# Varying a nanobody against a Lysobacter PqqD family protein

The nanobody in this study covered a mostly helical surface on a PqqD family protein from Lysobacter. Several leucines and a tryptophan lay there among glutamates, beside a loop carrying a glycine and a lysine.

Target sequence: MNADDSVRKADGVRWRPVPQAECLMVFSPHSGRIHWLALDTWLLFELCDGRNVDAVARGYAELAGDKLGGGDARARAERGLASLLGSRLIEAAPA

Starting nanobody (VHH) sequence: QVQLQESGGGLVQAGGSLTLSCAVSGLTSRLGTMGWFRQAPGKEREFVAAIITIVGLTYYTDSVKGRFTISRDNAKNTVFLQMNSLKPEDTAVYYCAAARRVIFGSELPVSAVDYWGQGTQVTVSS

This is the structural model for those sequences.
Amino acid sequence: MNADDSVRKADGVRWRPVPQAECLMVFSPHSGRIHWLALDTWLLFELCDGRNVDAVARGYAELAGDKLGGGDARARAERGLASLLGSRLIEAAPA
Amino acid sequence: QVQLQESGGGLVQAGGSLTLSCAVSGLTSRLGTMGWFRQAPGKEREFVAAIITIVGLTYYTDSVKGRFTISRDNAKNTVFLQMNSLKPEDTAVYYCAAARRVIFGSELPVSAVDYWGQGTQVTVSS
């Protein structure tokens, strides 16, 4: 996944917030499974609207800040995007 | 610059309902957290409700849970506070508040607020 790749929610994925648990319930027809996104990953999922990976990482850093959970906000965003891609909840396309 | 404009305040009888609106203007593309505070005469400004705008999670002070509902429109330019079952103790100036960052897992502290509105008076008569 390159910084210039565009990312968006995968076709056919459905989701529903579960506010009492502060998470997003996501169903993927590609995995046939329900996935639970904690708030941190949920923020990244919301940002996947066709913008590139670099723009997602910048938006995440702005919203979450550098000190959230320790470590580099960009590295956290990239790991979260890799997880979403691996679970087939988002799609990536070359610029 | 970012400006917050409240509307919808006024006089209402106890048990009644009122909806406050907060419109955001300026050049910012996103605010992470928005909310409402209130200040009664002689008291400190206190947290009422907040919403994490991108995901829609909401938080309330205990005294308003079940009576007040914070919401946003899809464009995230306007935030609302629906106030039901109003009590004389709810009488205050209500302030719209916004933070650039998402404030996780709790009420919005005053120190985290980047932008304040001018305030709108809510008066609840018995």
């Amino acid at each position: 996944m390159n910084a210039d790749d565009s990312v968006r929610k995968a076709d056919g994925v459905r989701w529903r917030p579960v506010p009492q648990a502060e998470c997003l319930m996501v169903f993927s027809p590609h995995s046939g499974r329900i996935h639970w996104l904690a708030l941190d990953t949920w923020l990244l999922f919301e940002l996947c609207d066709g913008r590139n990976v670099d723009a997602v990482a910048r938006g995440y850093a702005e919203l979450a800040g550098d000190k959230l959970g320790g470590g580099d906000a960009r590295a956290r965003a990239e790991r979260g995007l890799a997880s979403l891609l691996g679970s087939r909840l988002i799609e990536a396309a070359p610029a | 610059q970012v400006q917050l404009q409240e509307s919808g305040g006024g006089l209402v009888q106890a048990g009644g309902s009122l909806t406050l609106s907060c419109a955001v203007s300026g050049l910012t593309s996103r605010l992470g957290t928005m909310g409402w505070f209130r200040q009664a005469p002689g008291k400190e400004r206190e947290f009422v409700a907040a919403i994490i705008t991108i995901v829609g999670l909401t938080y309330y002070t205990d005294s308003v849970k079940g009576r007040f509902t914070i919401s946003r429109d899809n464009a995230k330019n306007t935030v609302f506070l629906q106030m039901n079952s109003l009590k004389p103790e709810d009488t205050a100036v209500y302030y719209c508040a916004a933070a650039r960052r998402v404030i996780f897992g709790s009420e919005l502290p005053v120190s985290a607020v980047d932008y304040w509105g001018q305030g709108t008076q809510v008066t609840v008569s018995s």

All structures were predicted, and every change in binding came from a computational model's scoring of those interfaces, with nothing measured. Each variant was made from the best design so far, called the reference, and compared with it.

## V102M

In CDR3, binder V102 rested against target L43 and L63 and formed a backbone-to-backbone hydrogen bond with the latter. Methionine here was predicted to diminish binding, so the starting design remained the reference.

The variant could not be placed on the target with confidence. A longer side chain may have fitted poorly where the two backbones came so close, but there were no reliable contacts to confirm this.

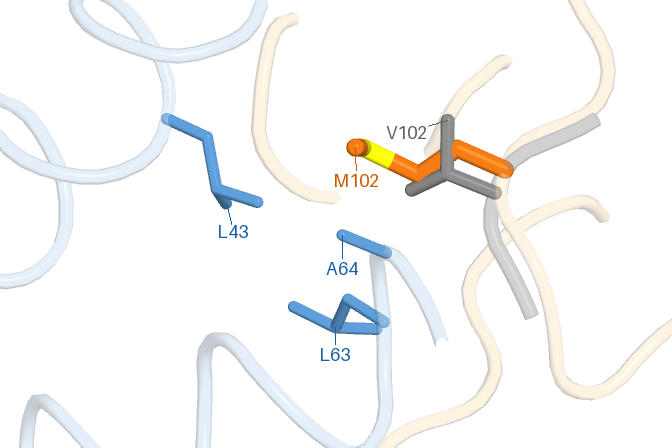
V102M is shown with the old side chain in gray, the new one in orange, and target L43, L63 and A64 in blue. In every panel, a dashed line is a polar contact in that particular model; some don't hold up in repeat predictions, and the text doesn't count them.

## I54L

Binder I54, in CDR2, lay against target E46 and L47. Its isomer leucine was superior by the score, and the variant became the reference.

L54 kept both contacts and added target L43, which binder V55 now reached too. Moving the side chain's branch one carbon outward probably let it settle better against the leucines of this helix.

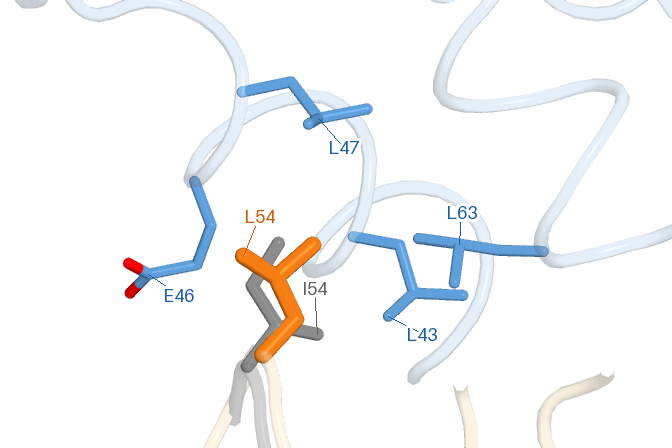
I54L is shown with target L43, E46, L47 and L63.

## R30S

Binder R30, in CDR1, only grazed target L63. Shortening it to serine left predicted binding about the same, and the reference kept arginine.

S30 made no steady contact, while binder L57 gained target L39 and binder F104 gained target L43. The long, charged side chain apparently contributed little from the edge of the site.

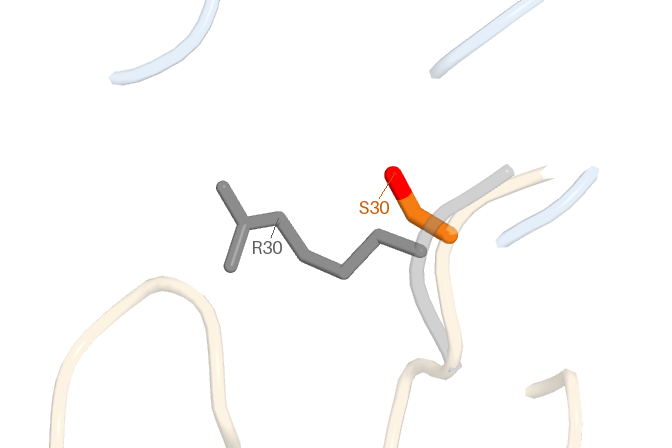
R30S is shown with no target residue near enough to draw.

## R101L

Binder R101, in CDR3, held its positive charge close to that of target K67. Substituting leucine gave a variant inferior by the score, which was set aside.

L101 merely brushed target E62, L63, A64 and G65, although binder R30 now leaned on target L63. Removing a like-charge pairing can relieve repulsion, but any relief here was perhaps outweighed by losing arginine's reach or its compatibility with water.

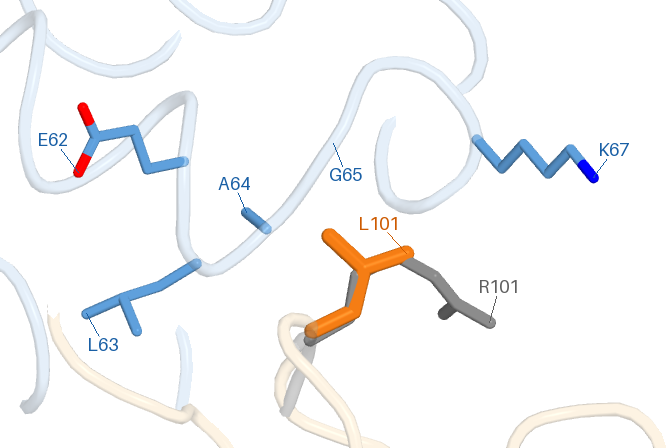
R101L is shown beside target E62, L63, A64, G65 and K67.

## L31I

In CDR1, binder L31 had a faint contact with target L63. Isoleucine was predicted to diminish binding and was not kept.

I31 had no stable partner on the target. So small a loss hardly explained the result, and branching nearer the backbone may instead have disturbed the loop.

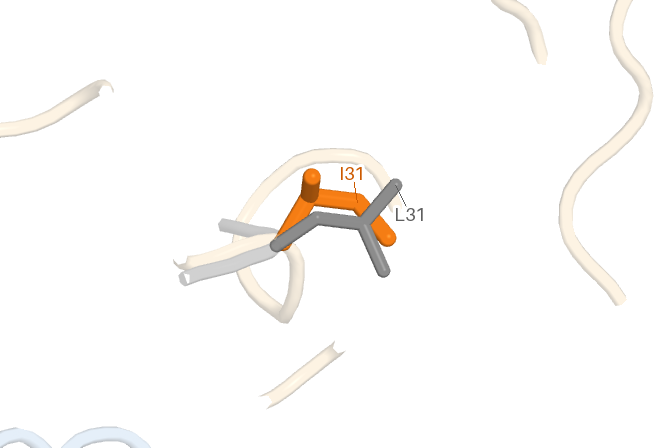
L31I is shown without target residues, none being close enough.

## R100L

Binder R100, in CDR3, lightly touched target E62 and L63. With leucine in its place, the design was inferior by the score, and the reference stood.

L100 retained only the light touch on target L63, and binder L57 picked up target L39. Arginine may have supplied a loose attraction to the negative charge of target E62, which leucine could not provide.

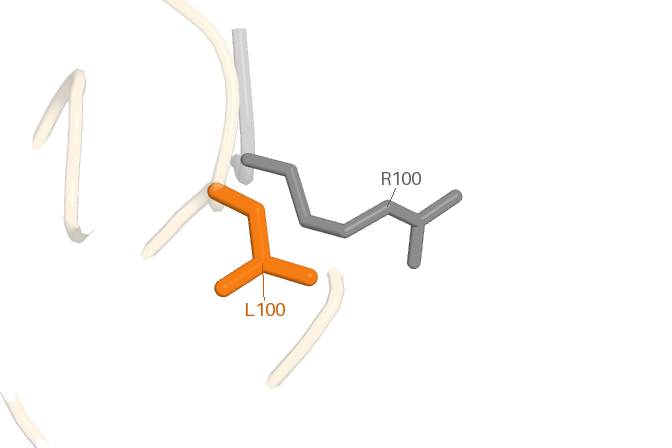
R100L is shown with no target residue in drawing range.

## R101V

Binder R101, still near the like-charged target K67, was changed to valine. The substitution was predicted to diminish binding, so arginine stayed.

V101 did settle against target L63. With both leucine and valine falling short, this position seemed to suit a long, polar side chain better than a compact hydrophobic one.

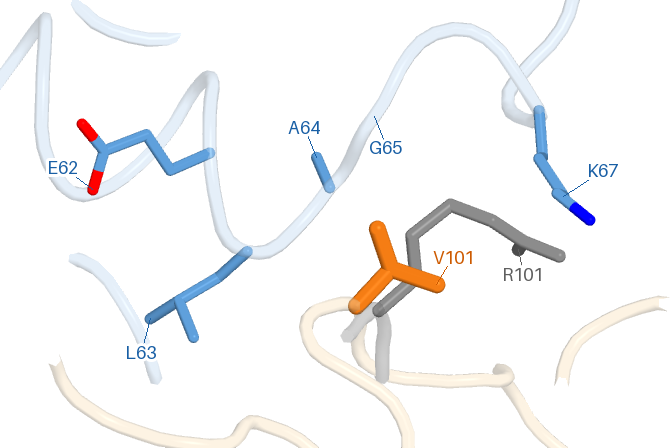
R101V is shown with target E62, L63, A64, G65 and K67.

## L57K

Binder L57, in CDR2, nestled against target P19, E22 and W42. Lysine was far inferior by the score and was discarded.

No reliable bound arrangement emerged. Although lysine could in principle pair with target E22, the proline and tryptophan rings offered a largely nonpolar surface, where taking a charge out of water was probably costly.

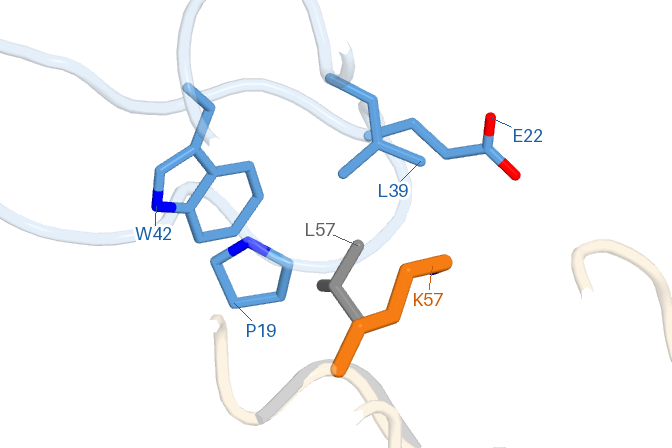
L57K is shown among target P19, E22, L39 and W42.

## F104R

In CDR3, binder F104 contacted target L39 and L68. Arginine was predicted to boost binding, and F104R joined I54L in the reference.

R104 retained only target L39, so direct contacts did not account for the gain. Its carbon chain could still cover that leucine, while its charged tip may have suited acidic target residues in the area, such as D40.

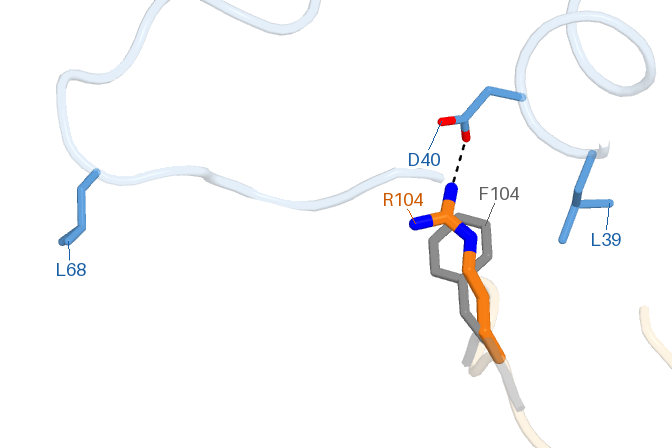
F104R is shown with target L39, D40 and L68.

## L54N

Binder L54 sat against target L43, E46 and L47. A change to asparagine was predicted to diminish binding sharply, and leucine was retained.

N54 still met target L43 and E46 but lost L47. Asparagine resembles leucine in outline, so the likely problem was a polar amide on a hydrophobic patch, without hydrogen bonds to repay its removal from water.

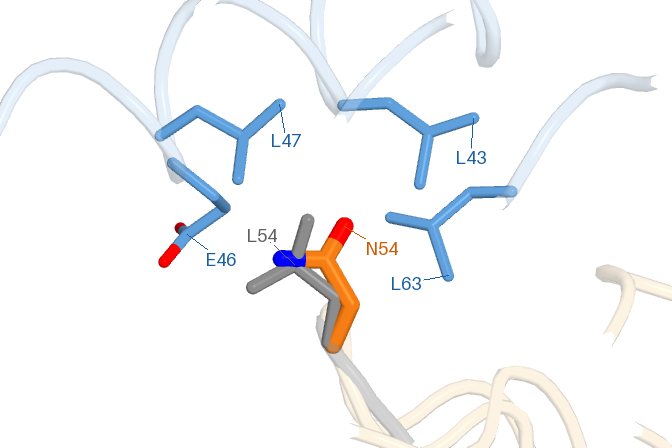
L54N is shown against target L43, E46, L47 and L63.

## I52E

Binder I52, in CDR2, made only marginal contact with target L39. The glutamate variant proved greatly inferior by the score and was dropped.

Its placement on the target was uncertain, leaving the cause open. Isoleucine may have supported the binder's own loops, or a negative charge may have been unwelcome near a leucine on an already acidic surface.

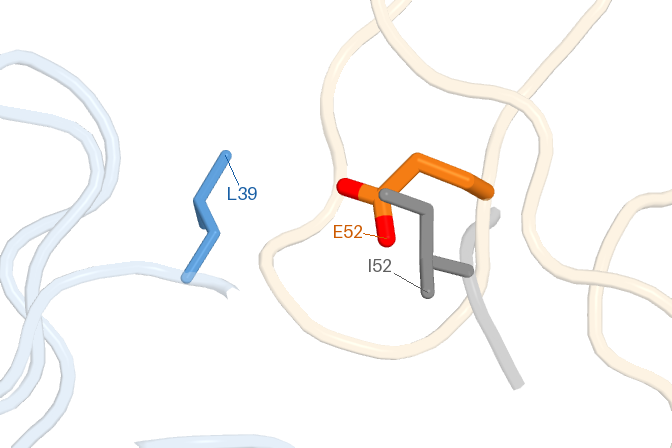
I52E is shown near target L39.

## V55Y

Binder V55, in CDR2, pressed against target W42 and L43. Tyrosine was predicted to diminish binding by a wide margin, leaving the reference unchanged.

Y55 contacted target L39, W42 and L43 and hydrogen-bonded to the backbone of L39. However, binder L54 lost target L47, and binder V102 lost target L43. The large ring probably gained its own contacts by pushing other parts of the binder out of position.

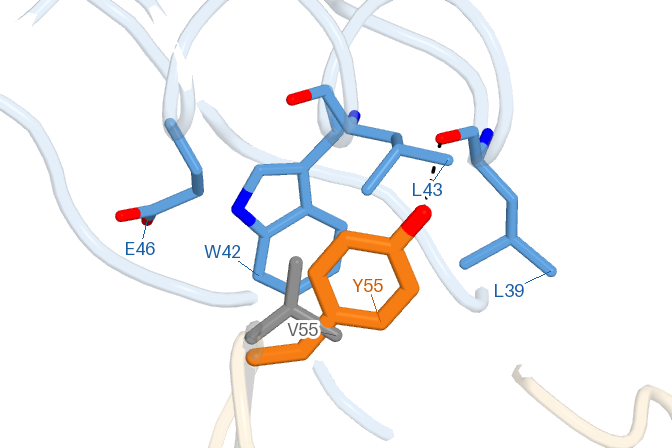
V55Y is shown with target L39, W42, L43 and E46.

## L57I

Binder L57, lying on target P19, E22 and W42, was exchanged for isoleucine. The two designs were about level by the score, and leucine stayed.

I57 held on to target E22 and W42 but not P19. Set beside the lysine result, this suggested that hydrophobic character mattered more here than exact shape.

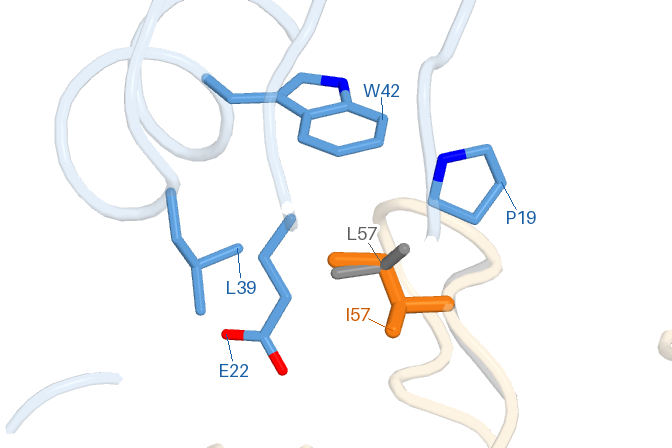
L57I is shown beside target P19, E22, L39 and W42.

## V55P

Proline replaced binder V55, whose partners were target W42 and L43. By the score the variant was far inferior, and it was not carried forward.

P55 touched target L39, W42 and E46, but neither it nor binder V102 retained target L43. Proline restricts the backbone and may have reshaped CDR2. As with tyrosine, a change in this loop cost a contact in CDR3.

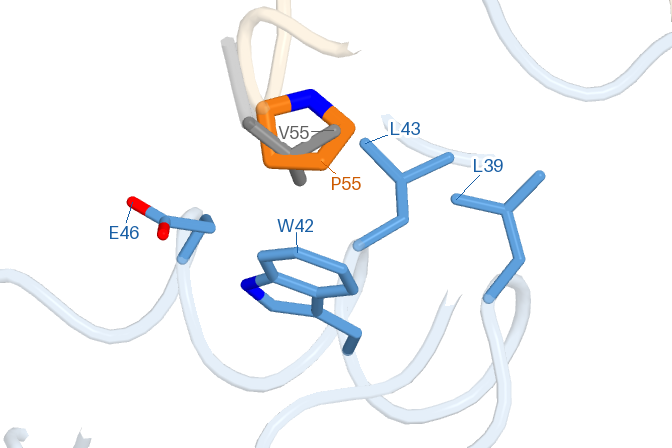
V55P is shown against target L39, W42, L43 and E46.

## L54V

Binder L54, which spanned target L43, E46 and L47, was shortened to valine. This was predicted to diminish binding, and the reference held.

V54 contacted target L43, E46 and L63 but missed L47. The penalty was milder than with asparagine, consistent with a position that needed a nonpolar side chain and, beyond that, preferred leucine's reach and shape.

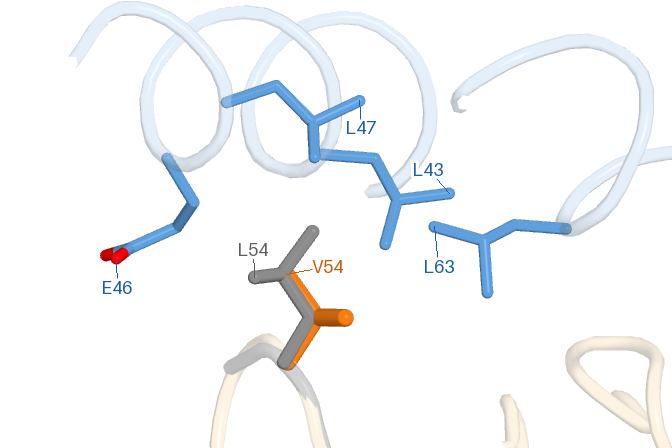
L54V is shown with target L43, E46, L47 and L63.

## P109K

Binder P109, in CDR3, had no lasting contact with the target. Lysine was superior by the score, so the reference now carried I54L+F104R+P109K.

K109 made no steady contact either, but binder R104 now lay against target E22 and formed a salt bridge with it. The benefit was probably indirect: removing proline may have freed the loop to reposition the arginine, and the added positive charge may have complemented the acidic surface.

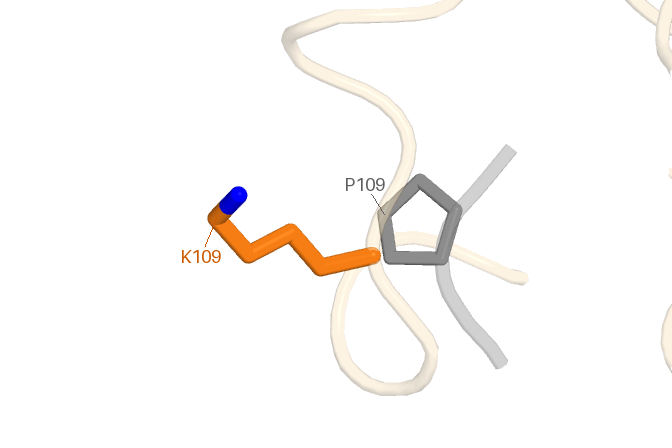
P109K is shown with no target residue close enough to include.

## R104E

Binder R104 contacted target L39 and E22, forming a salt bridge with the latter. Reversing its charge with glutamate was predicted to diminish binding, and arginine was kept.

E104 lost both partners and only skimmed target K67, while binder R101 gained target L63. Repulsion from target E22 plausibly steered the new side chain away.

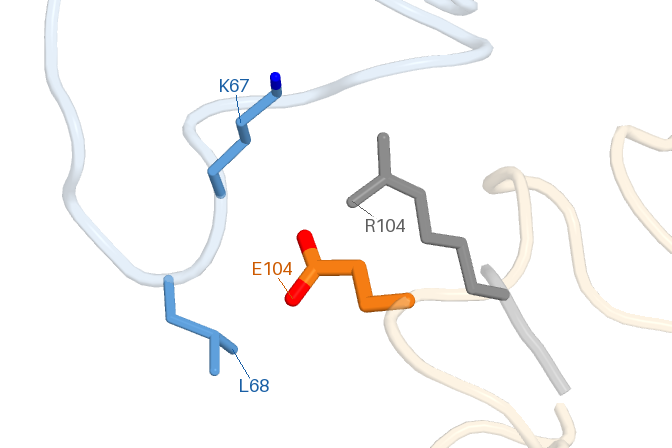
R104E is shown with target K67 and L68, with the old binder overlaid on the new pose.

## R104F

Binder R104, resting on target L39 and paired with target E22, was returned to the original phenylalanine. The result was far inferior by the score, and the reference was unchanged.

F104 lay against target L39 and L43 but could form no salt bridge. Arginine's mix of nonpolar contact and positive charge seemed the better match, although charge alone did not explain why phenylalanine cost more than glutamate.

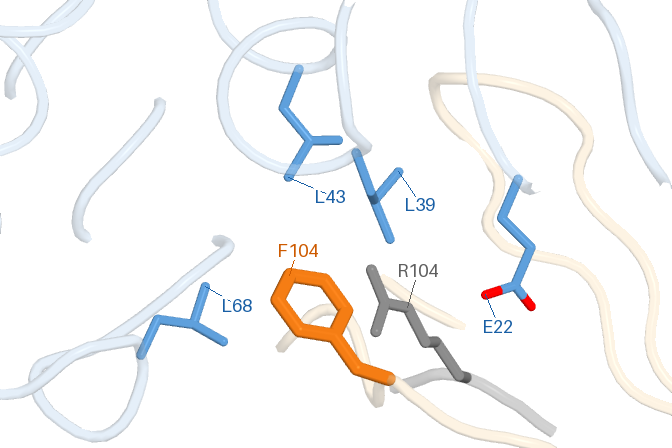
R104F is shown among target E22, L39, L43 and L68.

## Y59K

Binder Y59, in CDR2, leaned on target E22 and hydrogen-bonded to it. Lysine made no appreciable difference to predicted binding and was not adopted.

K59 had no steady target contact. Binder R104 also let go of target E22 and formed a salt bridge with target D40 instead, which may have offset the losses.

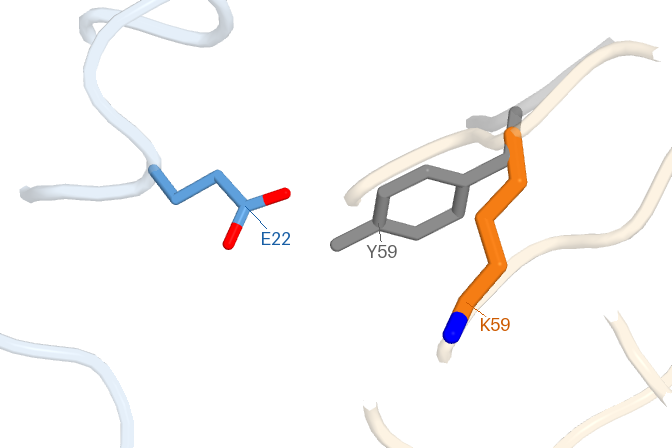
Y59K is shown near target E22.

## I54L+F104R+P109K

The best design overall carried I54L+F104R+P109K. It was far superior to the starting nanobody by the score, and its interface was predicted with confidence.

Final sequence: QVQLQESGGGLVQAGGSLTLSCAVSGLTSRLGTMGWFRQAPGKEREFVAAIITLVGLTYYTDSVKGRFTISRDNAKNTVFLQMNSLKPEDTAVYYCAAARRVIRGSELKVSAVDYWGQGTQVTVSS

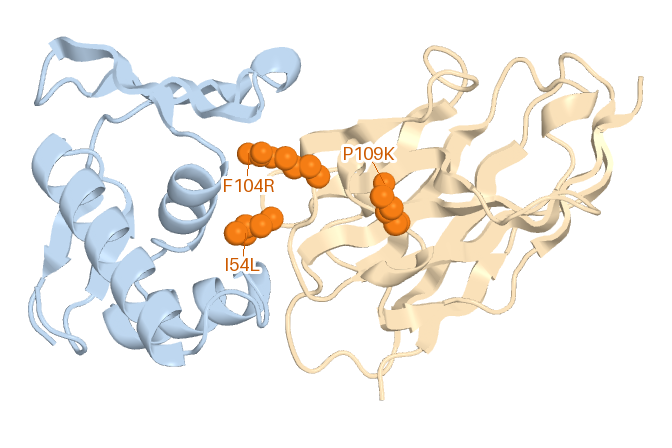
The whole final complex is shown with the target in pale blue, the binder in pale orange and the side chains that differ from the start as orange spheres.

## What this target wanted from a binder

The predictions favored a hydrophobic center built from modestly sized side chains. Leucine at binder position 54 covered target L43, E46 and L47, while valine at 55 and leucine or isoleucine at 57 met target W42. Binder V102 combined contact with target L43 and L63 with a backbone hydrogen bond.

Around that center, they favored long, positively charged side chains. Binder R104 reached target L39 and E22, arginines at binder positions 100 and 101 outperformed their hydrophobic replacements, and binder K109 appeared to help without a steady contact. Binder Y59 hydrogen-bonded to target E22 but could give way to lysine, just as binder R30 tolerated serine.

The predictions disfavored polar or charged side chains at the binder's hydrophobic positions (I52E, L54N, L57K), a bulky ring or proline at 55, shortening at 54, methionine at 102, and glutamate or phenylalanine at 104. They also favored keeping binder L31 and I52, which were sensitive to substitution despite scarcely reaching the target.